# Mutational analysis of an antibody Fv against an HPt domain-containing protein

## The starting design

The starting design is an antibody Fv that lies across a largely helical face of an HPt domain-containing protein from the Acinetobacter calcoaceticus/baumannii complex. All structures and binding outcomes here are computed predictions, unsupported by affinity measurements.

Target sequence: MYKDFIINQIESSIKNMEDALSLDSKFNQQRQLNETMHYAKGLVTGLGLANVIDLNEYKMYIEDISDQHSALLEKIASNVLGKV

Starting design: VH: QVQLVQSGAEVKKPGSSVKVSCKASGYSITFRYMHWVRQAPGQGLEWIGWIYHSIDHIEYNEKFKGKATITADESTNTAYMELSSLRSEDTAVYYCARGGMESDSRYWGQGTLVTVSS VL: DIQMTQSPSTLSASVGDRVTITCRSSQSIYSSDVITTLEWYQQKPGKAPKLLIYKASNLASGVPARFSGSGSGTEFTLTISSLQPDDFATYYCFQWNFYSATFGQGTKVEVK

Structure prediction before any mutation:
Amino acid sequence: MYKDFIINQIESSIKNMEDALSLDSKFNQQRQLNETMHYAKGLVTGLGLANVIDLNEYKMYIEDISDQHSALLEKIASNVLGKV
Amino acid sequence: QVQLVQSGAEVKKPGSSVKVSCKASGYSITFRYMHWVRQAPGQGLEWIGWIYHSIDHIEYNEKFKGKATITADESTNTAYMELSSLRSEDTAVYYCARGGMESDSRYWGQGTLVTVSS
Amino acid sequence: DIQMTQSPSTLSASVGDRVTITCRSSQSIYSSDVITTLEWYQQKPGKAPKLLIYKASNLASGVPARFSGSGSGTEFTLTISSLQPDDFATYYCFQWNFYSATFGQGTKVEVK
Repeated sequence: MYKDFIINQIESSIKNMEDALSLDSKFNQQRQLNETMHYAKGLVTGLGLANVIDLNEYKMYIEDISDQHSALLEKIASNVLGKV
Repeated sequence: QVQLVQSGAEVKKPGSSVKVSCKASGYSITFRYMHWVRQAPGQGLEWIGWIYHSIDHIEYNEKFKGKATITADESTNTAYMELSSLRSEDTAVYYCARGGMESDSRYWGQGTLVTVSS
Repeated sequence: DIQMTQSPSTLSASVGDRVTITCRSSQSIYSSDVITTLEWYQQKPGKAPKLLIYKASNLASGVPARFSGSGSGTEFTLTISSLQPDDFATYYCFQWNFYSATFGQGTKVEVK
């Protein structure tokens, strides 16, 4: 039961990195992206240190965060970036 | 562990369409790239496209634009690739593959044979 | 789109040989404007491809140390330092970025 809640919190933190796309400048978008990335990494690292998630789960979530960051950074930089 | 299980083999007539499914387990498809790749008999690997579902970012090989449609369904953790206007040269094994630019692992579906014959 | 050309198309080798496969891109993969990755795959008949090398030179999880990748710009190499019986297969390079991806045409490594 509480494991499902924890997984939902982790996945929400990764999804919330997308909120950066709603901001009005590339500078603000990149700043928000980095802040939400660090929050997600901090959450996953804390849960790993507390043994709430195991090492394989920790590695998986760190990779998810990294892929999300790379995808969003490219979207912010792209001239195909249209609207929020 | 991570598994990608594809739908079964299909025999199709020219002009029809096929939709191949790729059900993932052991991870969420939302935050990982899913590639679609085909291999015709005796031929090399050919990239069809990929989806990054979190932001609905889909890219296609130019050869397949207008012919292939890649989608995903988070609720079933399943990716799909539909190929329309089938011709005999579309006869191939179709693979889904999980990738990520920072990942040291790749996982491939078992492949789906699509045979197009009159 | 970037084109990837492998050489040789077929390579005959014996167990213990050092094997080198080359992949050339039509334009620099690591130009400053787009994040790109270069991968090497092994495929045996009737099987899905298996990742060997990612990001040009990084050994994938569970892959023997006899495999190595190198290169930059437009030329990349896969090396097998001492060929083993399990290594007779077809090898593909693959590049991809946020906009496109391309396989090389493949290199078959077969028994001499």

Numbering runs sequentially along each chain, without an antibody numbering scheme. Binder residues are marked heavy or light; all others belong to the target.

In CDR-H1, heavy Phe31 rests against Glu11, Ile14, Lys15, Asp64 and Gln68, while heavy Arg32 forms salt bridges with Glu63 and Asp64. In CDR-H2, heavy Tyr52 and heavy Ser54 hydrogen-bond to Gln68, and heavy Ile55 touches Glu18 and Ala71. Heavy Asp104 in CDR-H3 pairs with Lys59, close to the like-charged Glu63. From CDR-L3, light Phe98 covers Ser70, Ala71 and Glu74, and light Tyr99 hydrogen-bonds to Glu74.

Each round mutates the running best and is compared with it.

## Round 1: heavy S28T/T30Y

In CDR-H1, heavy Ser28 grazes Glu11 and heavy Thr30 has no lasting contact. With both mutated, predicted affinity is higher, and the pair is kept.

Heavy Thr28 changes little, but heavy Tyr30 lies against Lys15 and Glu18 and hydrogen-bonds to the latter. Its reach probably helps, the ring meeting their aliphatic stems and the hydroxyl the carboxylate. Framework heavy Glu74 also gains a salt bridge to Lys15.

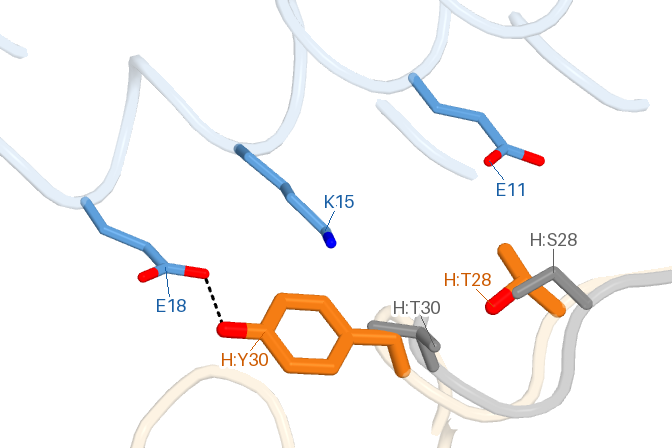
Heavy S28T/T30Y beside Glu11, Lys15 and Glu18, with old side chains gray, new ones orange and target residues blue. Each close-up shows one of several predicted models, with close polar atoms joined by dashes; only those that persist from model to model count as bonds in the text.

## Round 2: heavy Y52F/I55S/S105A, light I35V

Heavy Tyr52 hydrogen-bonds to Gln68, heavy Ile55 touches Leu72 and Lys75, heavy Ser105 bonds to Glu63, and light Ile35 meets Ser70 and Glu74. The variant comes out far behind in the prediction and is dropped.

It cannot be placed reliably. Removing hydroxyls and hydrophobic bulk together may cost too much.

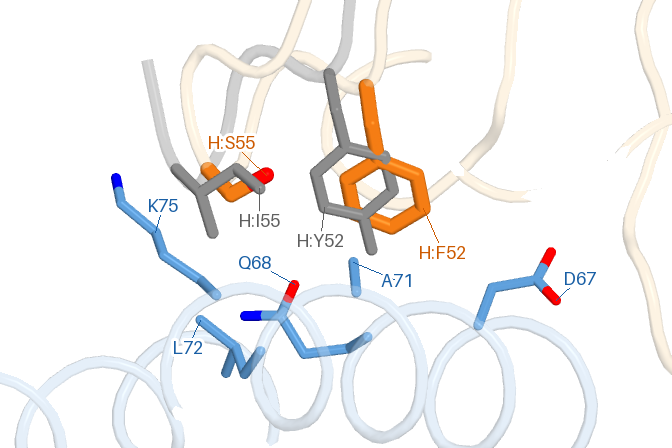
Heavy Y52F/I55S with Gln68, Ala71, Leu72 and Lys75.

## Round 3: heavy Y33F/Y52H

Both heavy-chain tyrosines touch Ala71, and heavy Tyr52 also bonds to Gln68. Replacing them is predicted to be beneficial, giving a new running best.

Both new rings stay against Ala71, although the bonds from heavy position 52 to Gln68 lapse in this model. The gain may be indirect, since heavy Tyr30 now bonds to Lys15 and heavy Glu102 to Ser70.

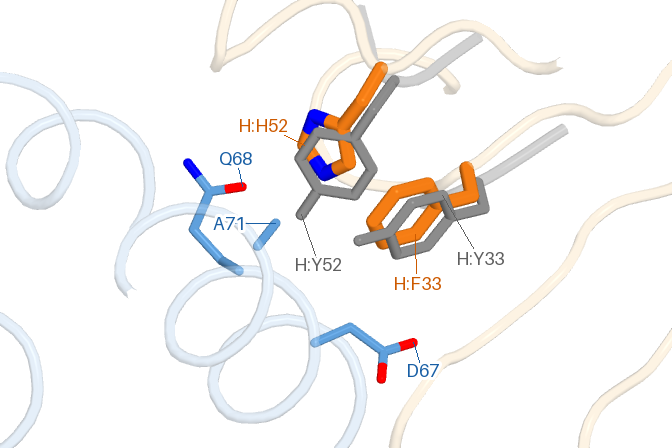
Heavy Y33F/Y52H near Asp67, Gln68 and Ala71.

## Round 4: heavy F31A/S103T

Heavy Phe31 leans on Ile14 and Lys15, and heavy Ser103 in CDR-H3 on Glu63. The double mutant comes out ahead in the prediction and is carried forward.

Heavy Ala31 only brushes the target, while heavy Thr103 bonds to Glu63 and touches Asp67. The pose shifts: heavy Arg32 exchanges its salt bridge to Glu63 for one to Glu11, and heavy Arg98 pairs with Asp64. Removing the ring may let these charges settle more favorably.

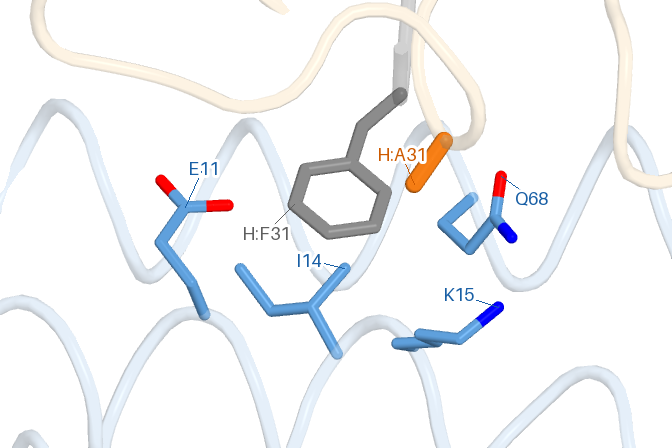
Heavy F31A with Glu11, Ile14, Lys15 and Gln68.

## Round 5: heavy E102N/T103S/Y107F, light Y54N

Heavy Glu102 lies along Ser66, Asp67 and Ser70, and heavy Thr103 bonds to Glu63. Heavy Tyr107 skims Met60, as framework light Tyr54 does Glu63. Predicted affinity rises, and all four mutations are retained.

Heavy Asn102 hydrogen-bonds to Asp67 and Ser70, plausibly replacing repulsion between carboxylates with a neutral donor. Heavy Phe107 and heavy Val2 settle against the hydrophobic Met60. Heavy Ser103 gives up the bond to Glu63, and light Asn54 makes no lasting contact.

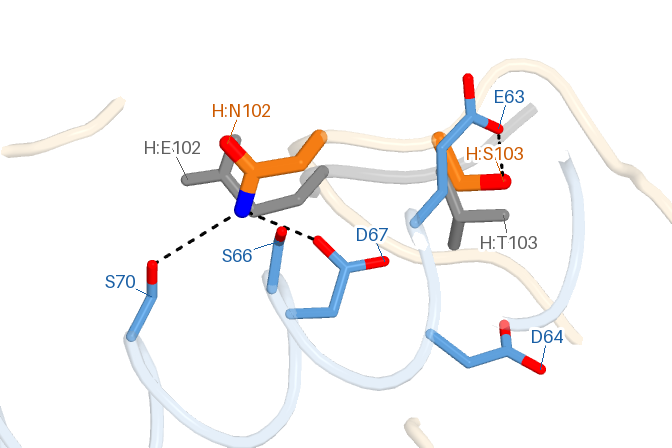
Heavy E102N/T103S alongside Glu63, Ser66, Asp67 and Ser70.

## Round 6: heavy H52W/H57Y

In the running best, heavy His52 bonds to Gln68 and touches Ala71, while heavy His57 meets Leu81. Enlarging both is predicted to be strongly deleterious, and neither change is kept.

No dependable pose emerges, perhaps because the larger rings crowd CDR-H2 against the helix.

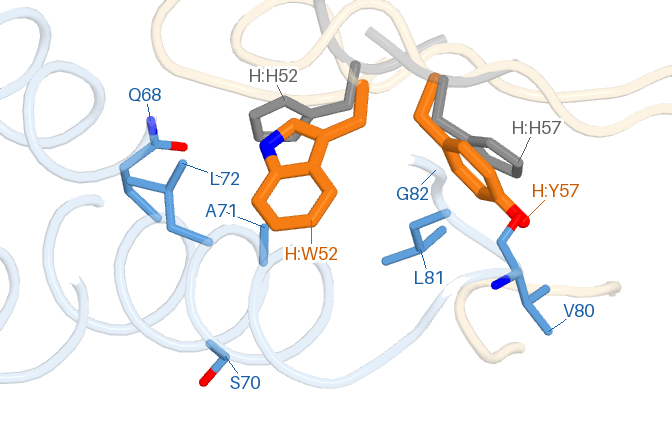
Heavy H52W/H57Y, overlaid on the earlier pose, near Gln68, Ala71 and Leu81.

## Round 7: heavy Y30P/A31G/S54L, light F98Y

Heavy Tyr30 and heavy Ser54 bond to Glu18, the latter also to Gln68, which heavy Ala31 touches. Light Phe98 spans Ser70, Ala71, Glu74 and Leu81. Predicted affinity is much lower, so the set is discarded.

The binding mode is uncertain. Proline and leucine cannot replace the bonds to Glu18, and adjacent proline and glycine may reshape CDR-H1.

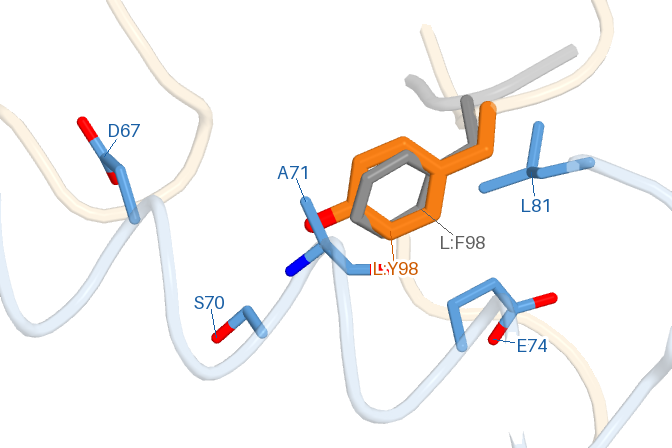
Light F98Y with Ser70, Ala71, Glu74 and Leu81.

## Round 8: heavy S105T/F107L, light I35P

Heavy Ser105 grazes Met60 and Glu63, heavy Phe107 rests on Met60, and light Ile35 in CDR-L1 skims Ser70. The combination is predicted to be neutral, and the running best stands.

Heavy Thr105 gains a bond to Glu63, while heavy Leu107 loses Met60, and these effects may cancel. Light Pro35 remains peripheral.

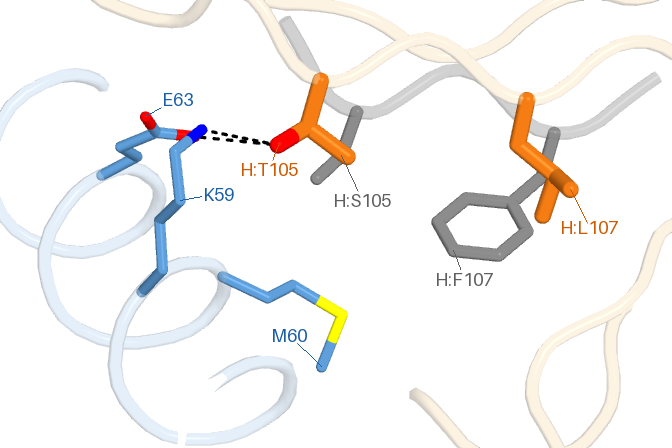
Heavy S105T/F107L near Lys59, Met60 and Glu63.

## Round 9: heavy N102E, light Y99F

Heavy Asn102 bonds to Asp67 and Ser70; light Tyr99 bonds to Glu74 and touches Val80. This variant falls behind in the prediction and is set aside.

Heavy Glu102 keeps its backbone bond to Asp67 but returns a negative charge to that neighborhood. Light Phe99, lacking the hydroxyl, loses Glu74. Either loss of a donor to an acid could explain the decline.

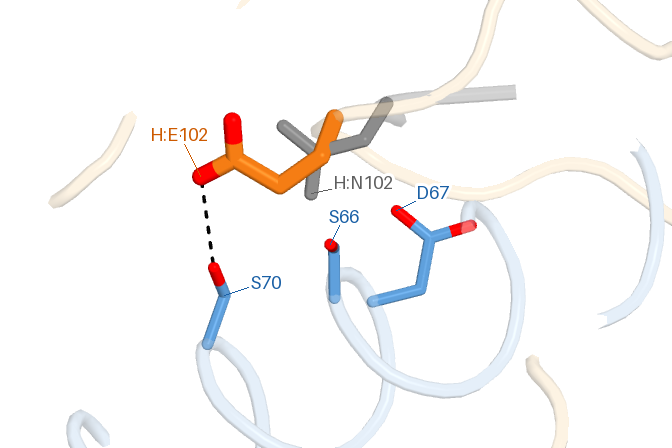
Heavy N102E beside Ser66, Asp67 and Ser70.

## Round 10: heavy H52S/S103V

Heavy His52 engages Gln68 and Ala71, and heavy Ser103 sits against Glu63. Predicted affinity drops sharply, and the pair is rejected.

The Fv has no reliable placement. Serine may be too short to fill the histidine's site, while valine brings a nonpolar group up to a carboxylate.

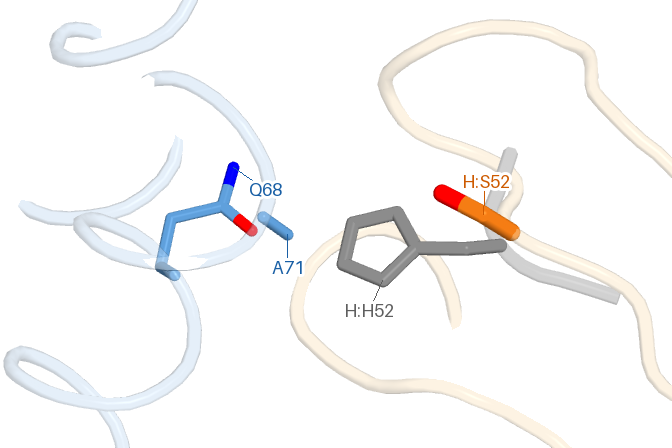
Heavy H52S, overlaid on the earlier pose, with Gln68 and Ala71.

## Round 11: heavy Y30F/F33L

Heavy Tyr30 touches Lys15 and bonds to Glu18, and heavy Phe33 covers Ala71. These mutations are predicted to be highly deleterious and are not retained.

The pose is unresolved. Despite their conservative appearance, they remove a bonding hydroxyl and a flat aromatic face, either of which may matter.

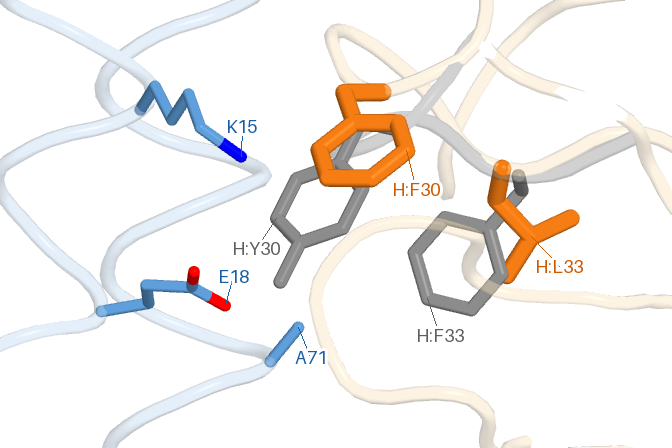
Heavy Y30F/F33L, overlaid on the earlier pose, with Lys15, Glu18 and Ala71.

## Round 12: heavy T28S/S54Y

Heavy Thr28 now touches and bonds to Glu11, while heavy Ser54 links Glu18 and Gln68. The prediction puts the variant far behind, leaving the running best unchanged.

No trustworthy pose is found. The starting design accommodates serine at heavy position 28, so suspicion falls on tyrosine being too large between Glu18 and Gln68.

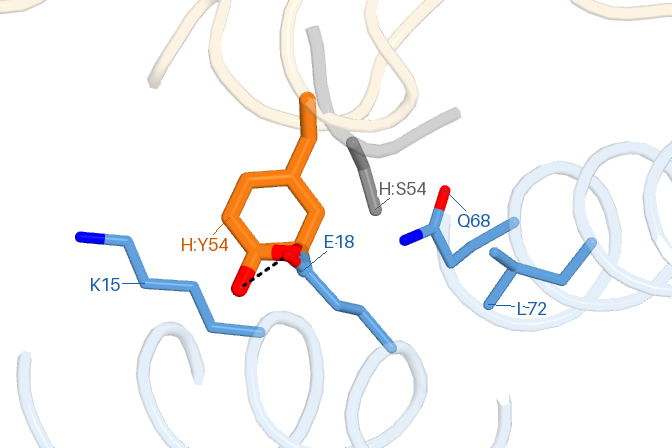
Heavy S54Y among Lys15, Glu18, Gln68 and Leu72.

## Round 13: heavy I55L, light F98H

Heavy Ile55 nestles among Ala71, Leu72, Lys75 and Leu81, and light Phe98 also reaches Leu81. Predicted affinity is far lower, and both mutations are dropped.

Most contacts survive, and light His98 adds a bond to Glu74. However, both new residues lose Leu81, as does heavy His57, suggesting that this hydrophobic contact outweighs the added bond.

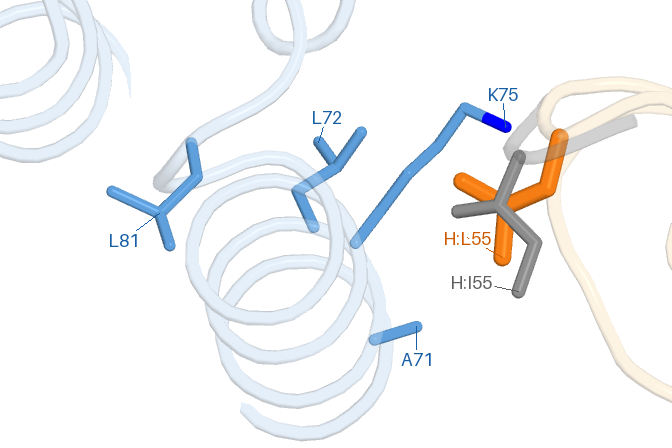
Heavy I55L with Ala71, Leu72, Lys75 and Leu81.

## Round 14: heavy I55G/D104N, light I35Y/S61G

Heavy Ile55 fills the patch around Leu72. Heavy Asp104 and light Ser61 in CDR-L2 both engage Lys59, and light Ile35 grazes Ser70. The set is predicted to be strongly deleterious and is abandoned.

Heavy Gly55 keeps only a backbone bond to Lys75, and neither new light residue holds a contact. Heavy Asn104 removes the like charge near Glu63 but forfeits the salt bridge. The cost probably comes from releasing both ends of the interface.

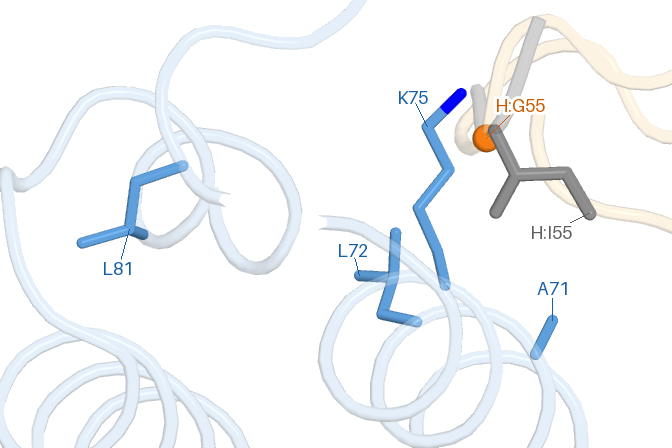
Heavy I55G facing Ala71, Leu72, Lys75 and Leu81.

## Round 15: heavy Y30T/R32I, light F98Y

Heavy Tyr30 engages Lys15 and Glu18, heavy Arg32 bridges Glu11 and Asp64, and light Phe98 lies over Ser70 and Ala71. The variant trails far behind in the prediction and is not kept.

Light Tyr98 gains backbone contacts, hydrogen-bonding to Ser70 and Ala71. Heavy Thr30 merely brushes Lys15, and heavy Ile32 touches Asp64 without any charge pairing. These CDR-H1 losses likely dominate.

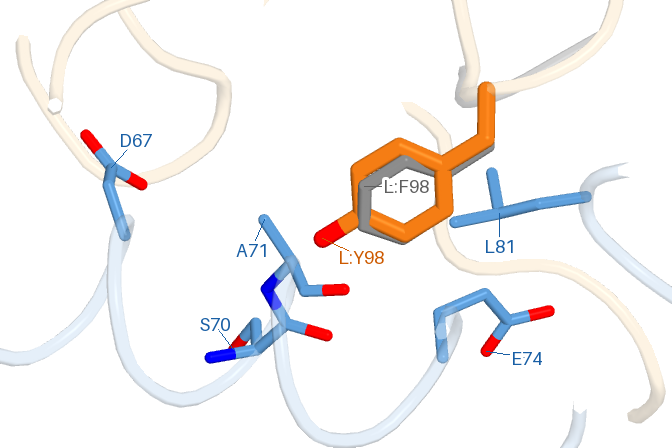
Light F98Y near Asp67, Ser70, Ala71 and Glu74.

## Round 16: heavy G26R/Y27S/S103G

Heavy Gly26 and heavy Tyr27 skim Tyr61 and Glu11, respectively, and heavy Ser103 rests against Glu63. Predicted affinity is higher, and this becomes the running best.

Heavy Ser27 bonds to Glu11, while heavy Arg26 remains marginal. Heavy Gly103 hardly touches Glu63, but the backbone of heavy Ser105 now bonds to it, and heavy Asn102 bonds to the Ser66 backbone. Glycine may let CDR-H3 fit the helix more closely.

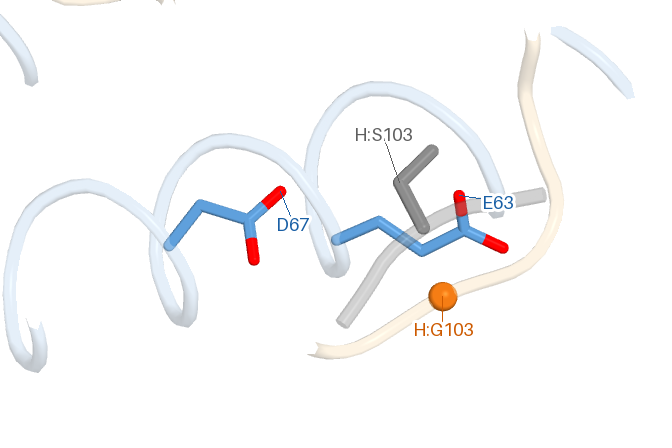
Heavy S103G beside Glu63 and Asp67.

## Round 17: heavy T28N/Y30S/H52Y, light Y99F

Heavy Thr28, heavy Tyr30, heavy His52 and light Tyr99 bond to Glu11, Glu18, Gln68 and Glu74, respectively. Mutating them lowers predicted affinity greatly, so the running best stays.

The pose shifts. Heavy Tyr52 still bonds to Gln68, but the other replacements only graze the target, and heavy Ser54 and heavy Ser105 lose their bonds to Glu18 and Glu63. This widespread loss of glutamate partners is the likely cause.

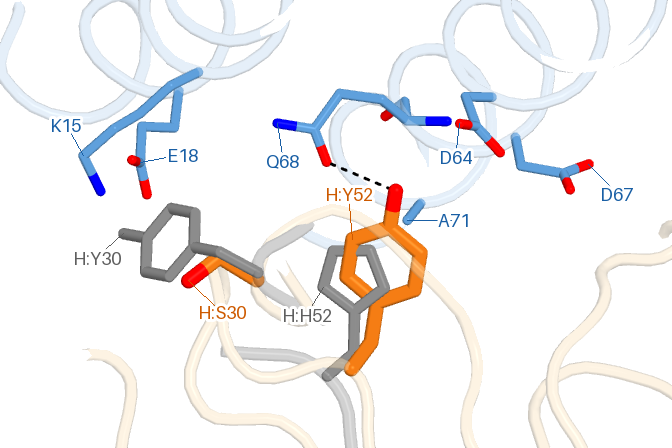
Heavy Y30S/H52Y with Lys15, Glu18, Gln68 and Ala71.

## Round 18: heavy Y30I/R32Q/R98K/G100A

Heavy Tyr30 bonds to Glu18, heavy Arg32 and heavy Arg98 pair with Asp64, and heavy Gly100 skims Asp67. The variant comes out far behind in the prediction and is discarded.

Its placement is uncertain. Weakened charge pairing and the loss of the tyrosine are plausible causes, though no mutation is isolated.

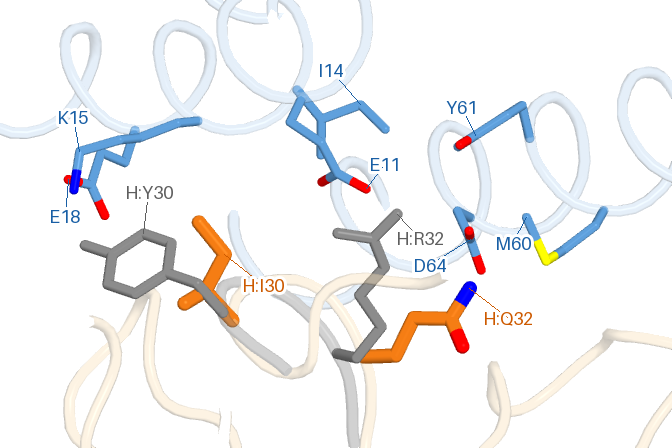
Heavy Y30I/R32Q, overlaid on the earlier pose, with Glu11, Lys15, Glu18 and Asp64.

## The final design and what the target favors

The best design overall comes from round 16. It is far ahead of the start in the prediction, with a confidently modelled interface. It carries heavy G26R/Y27S/S28T/T30Y/F31A/Y33F/Y52H/E102N/S103G/Y107F and light Y54N.

Final design: VH: QVQLVQSGAEVKKPGSSVKVSCKASRSTIYARFMHWVRQAPGQGLEWIGWIHHSIDHIEYNEKFKGKATITADESTNTAYMELSSLRSEDTAVYYCARGGMNGDSRFWGQGTLVTVSS VL: DIQMTQSPSTLSASVGDRVTITCRSSQSIYSSDVITTLEWYQQKPGKAPKLLINKASNLASGVPARFSGSGSGTEFTLTISSLQPDDFATYYCFQWNFYSATFGQGTKVEVK

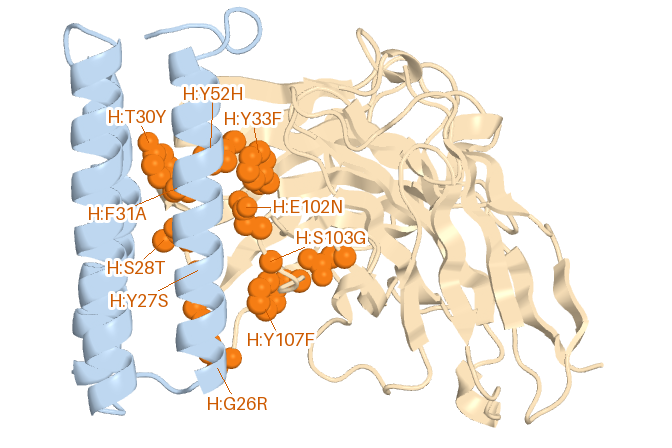
The final complex, with the target pale blue, the binder pale orange and side chains that differ from the start as orange spheres.

Because mutations arrive in groups, individual preferences remain inferences. The predictions chiefly favor positive charges and hydrogen-bond donors facing the target's acids. Heavy Arg32 and heavy Arg98 pair with Asp64, and heavy Ser27, heavy Thr28 and heavy Arg32 engage Glu11. Tyrosines at heavy 30 and light 99 reach Glu18 and Glu74, and a neutral amide at heavy 102 suits Asp67. Binder acids belong opposite lysines, as with heavy Asp104 at Lys59 and heavy Glu74 at Lys15.

Shape matters as well. The predictions favor small residues at heavy 31, 54 and 103, and a moderately sized polar ring at heavy 52 for Gln68. Heavy Phe33, heavy Ile55 and light Phe98 cover the hydrophobic stretch from Ala71 to Leu81, while heavy Phe107 covers Met60, apparently less critically. They disfavor removing donors to the glutamates, replacing the arginines, crowding CDR-H2, returning an acid beside Asp67, or surrendering contact with Leu81.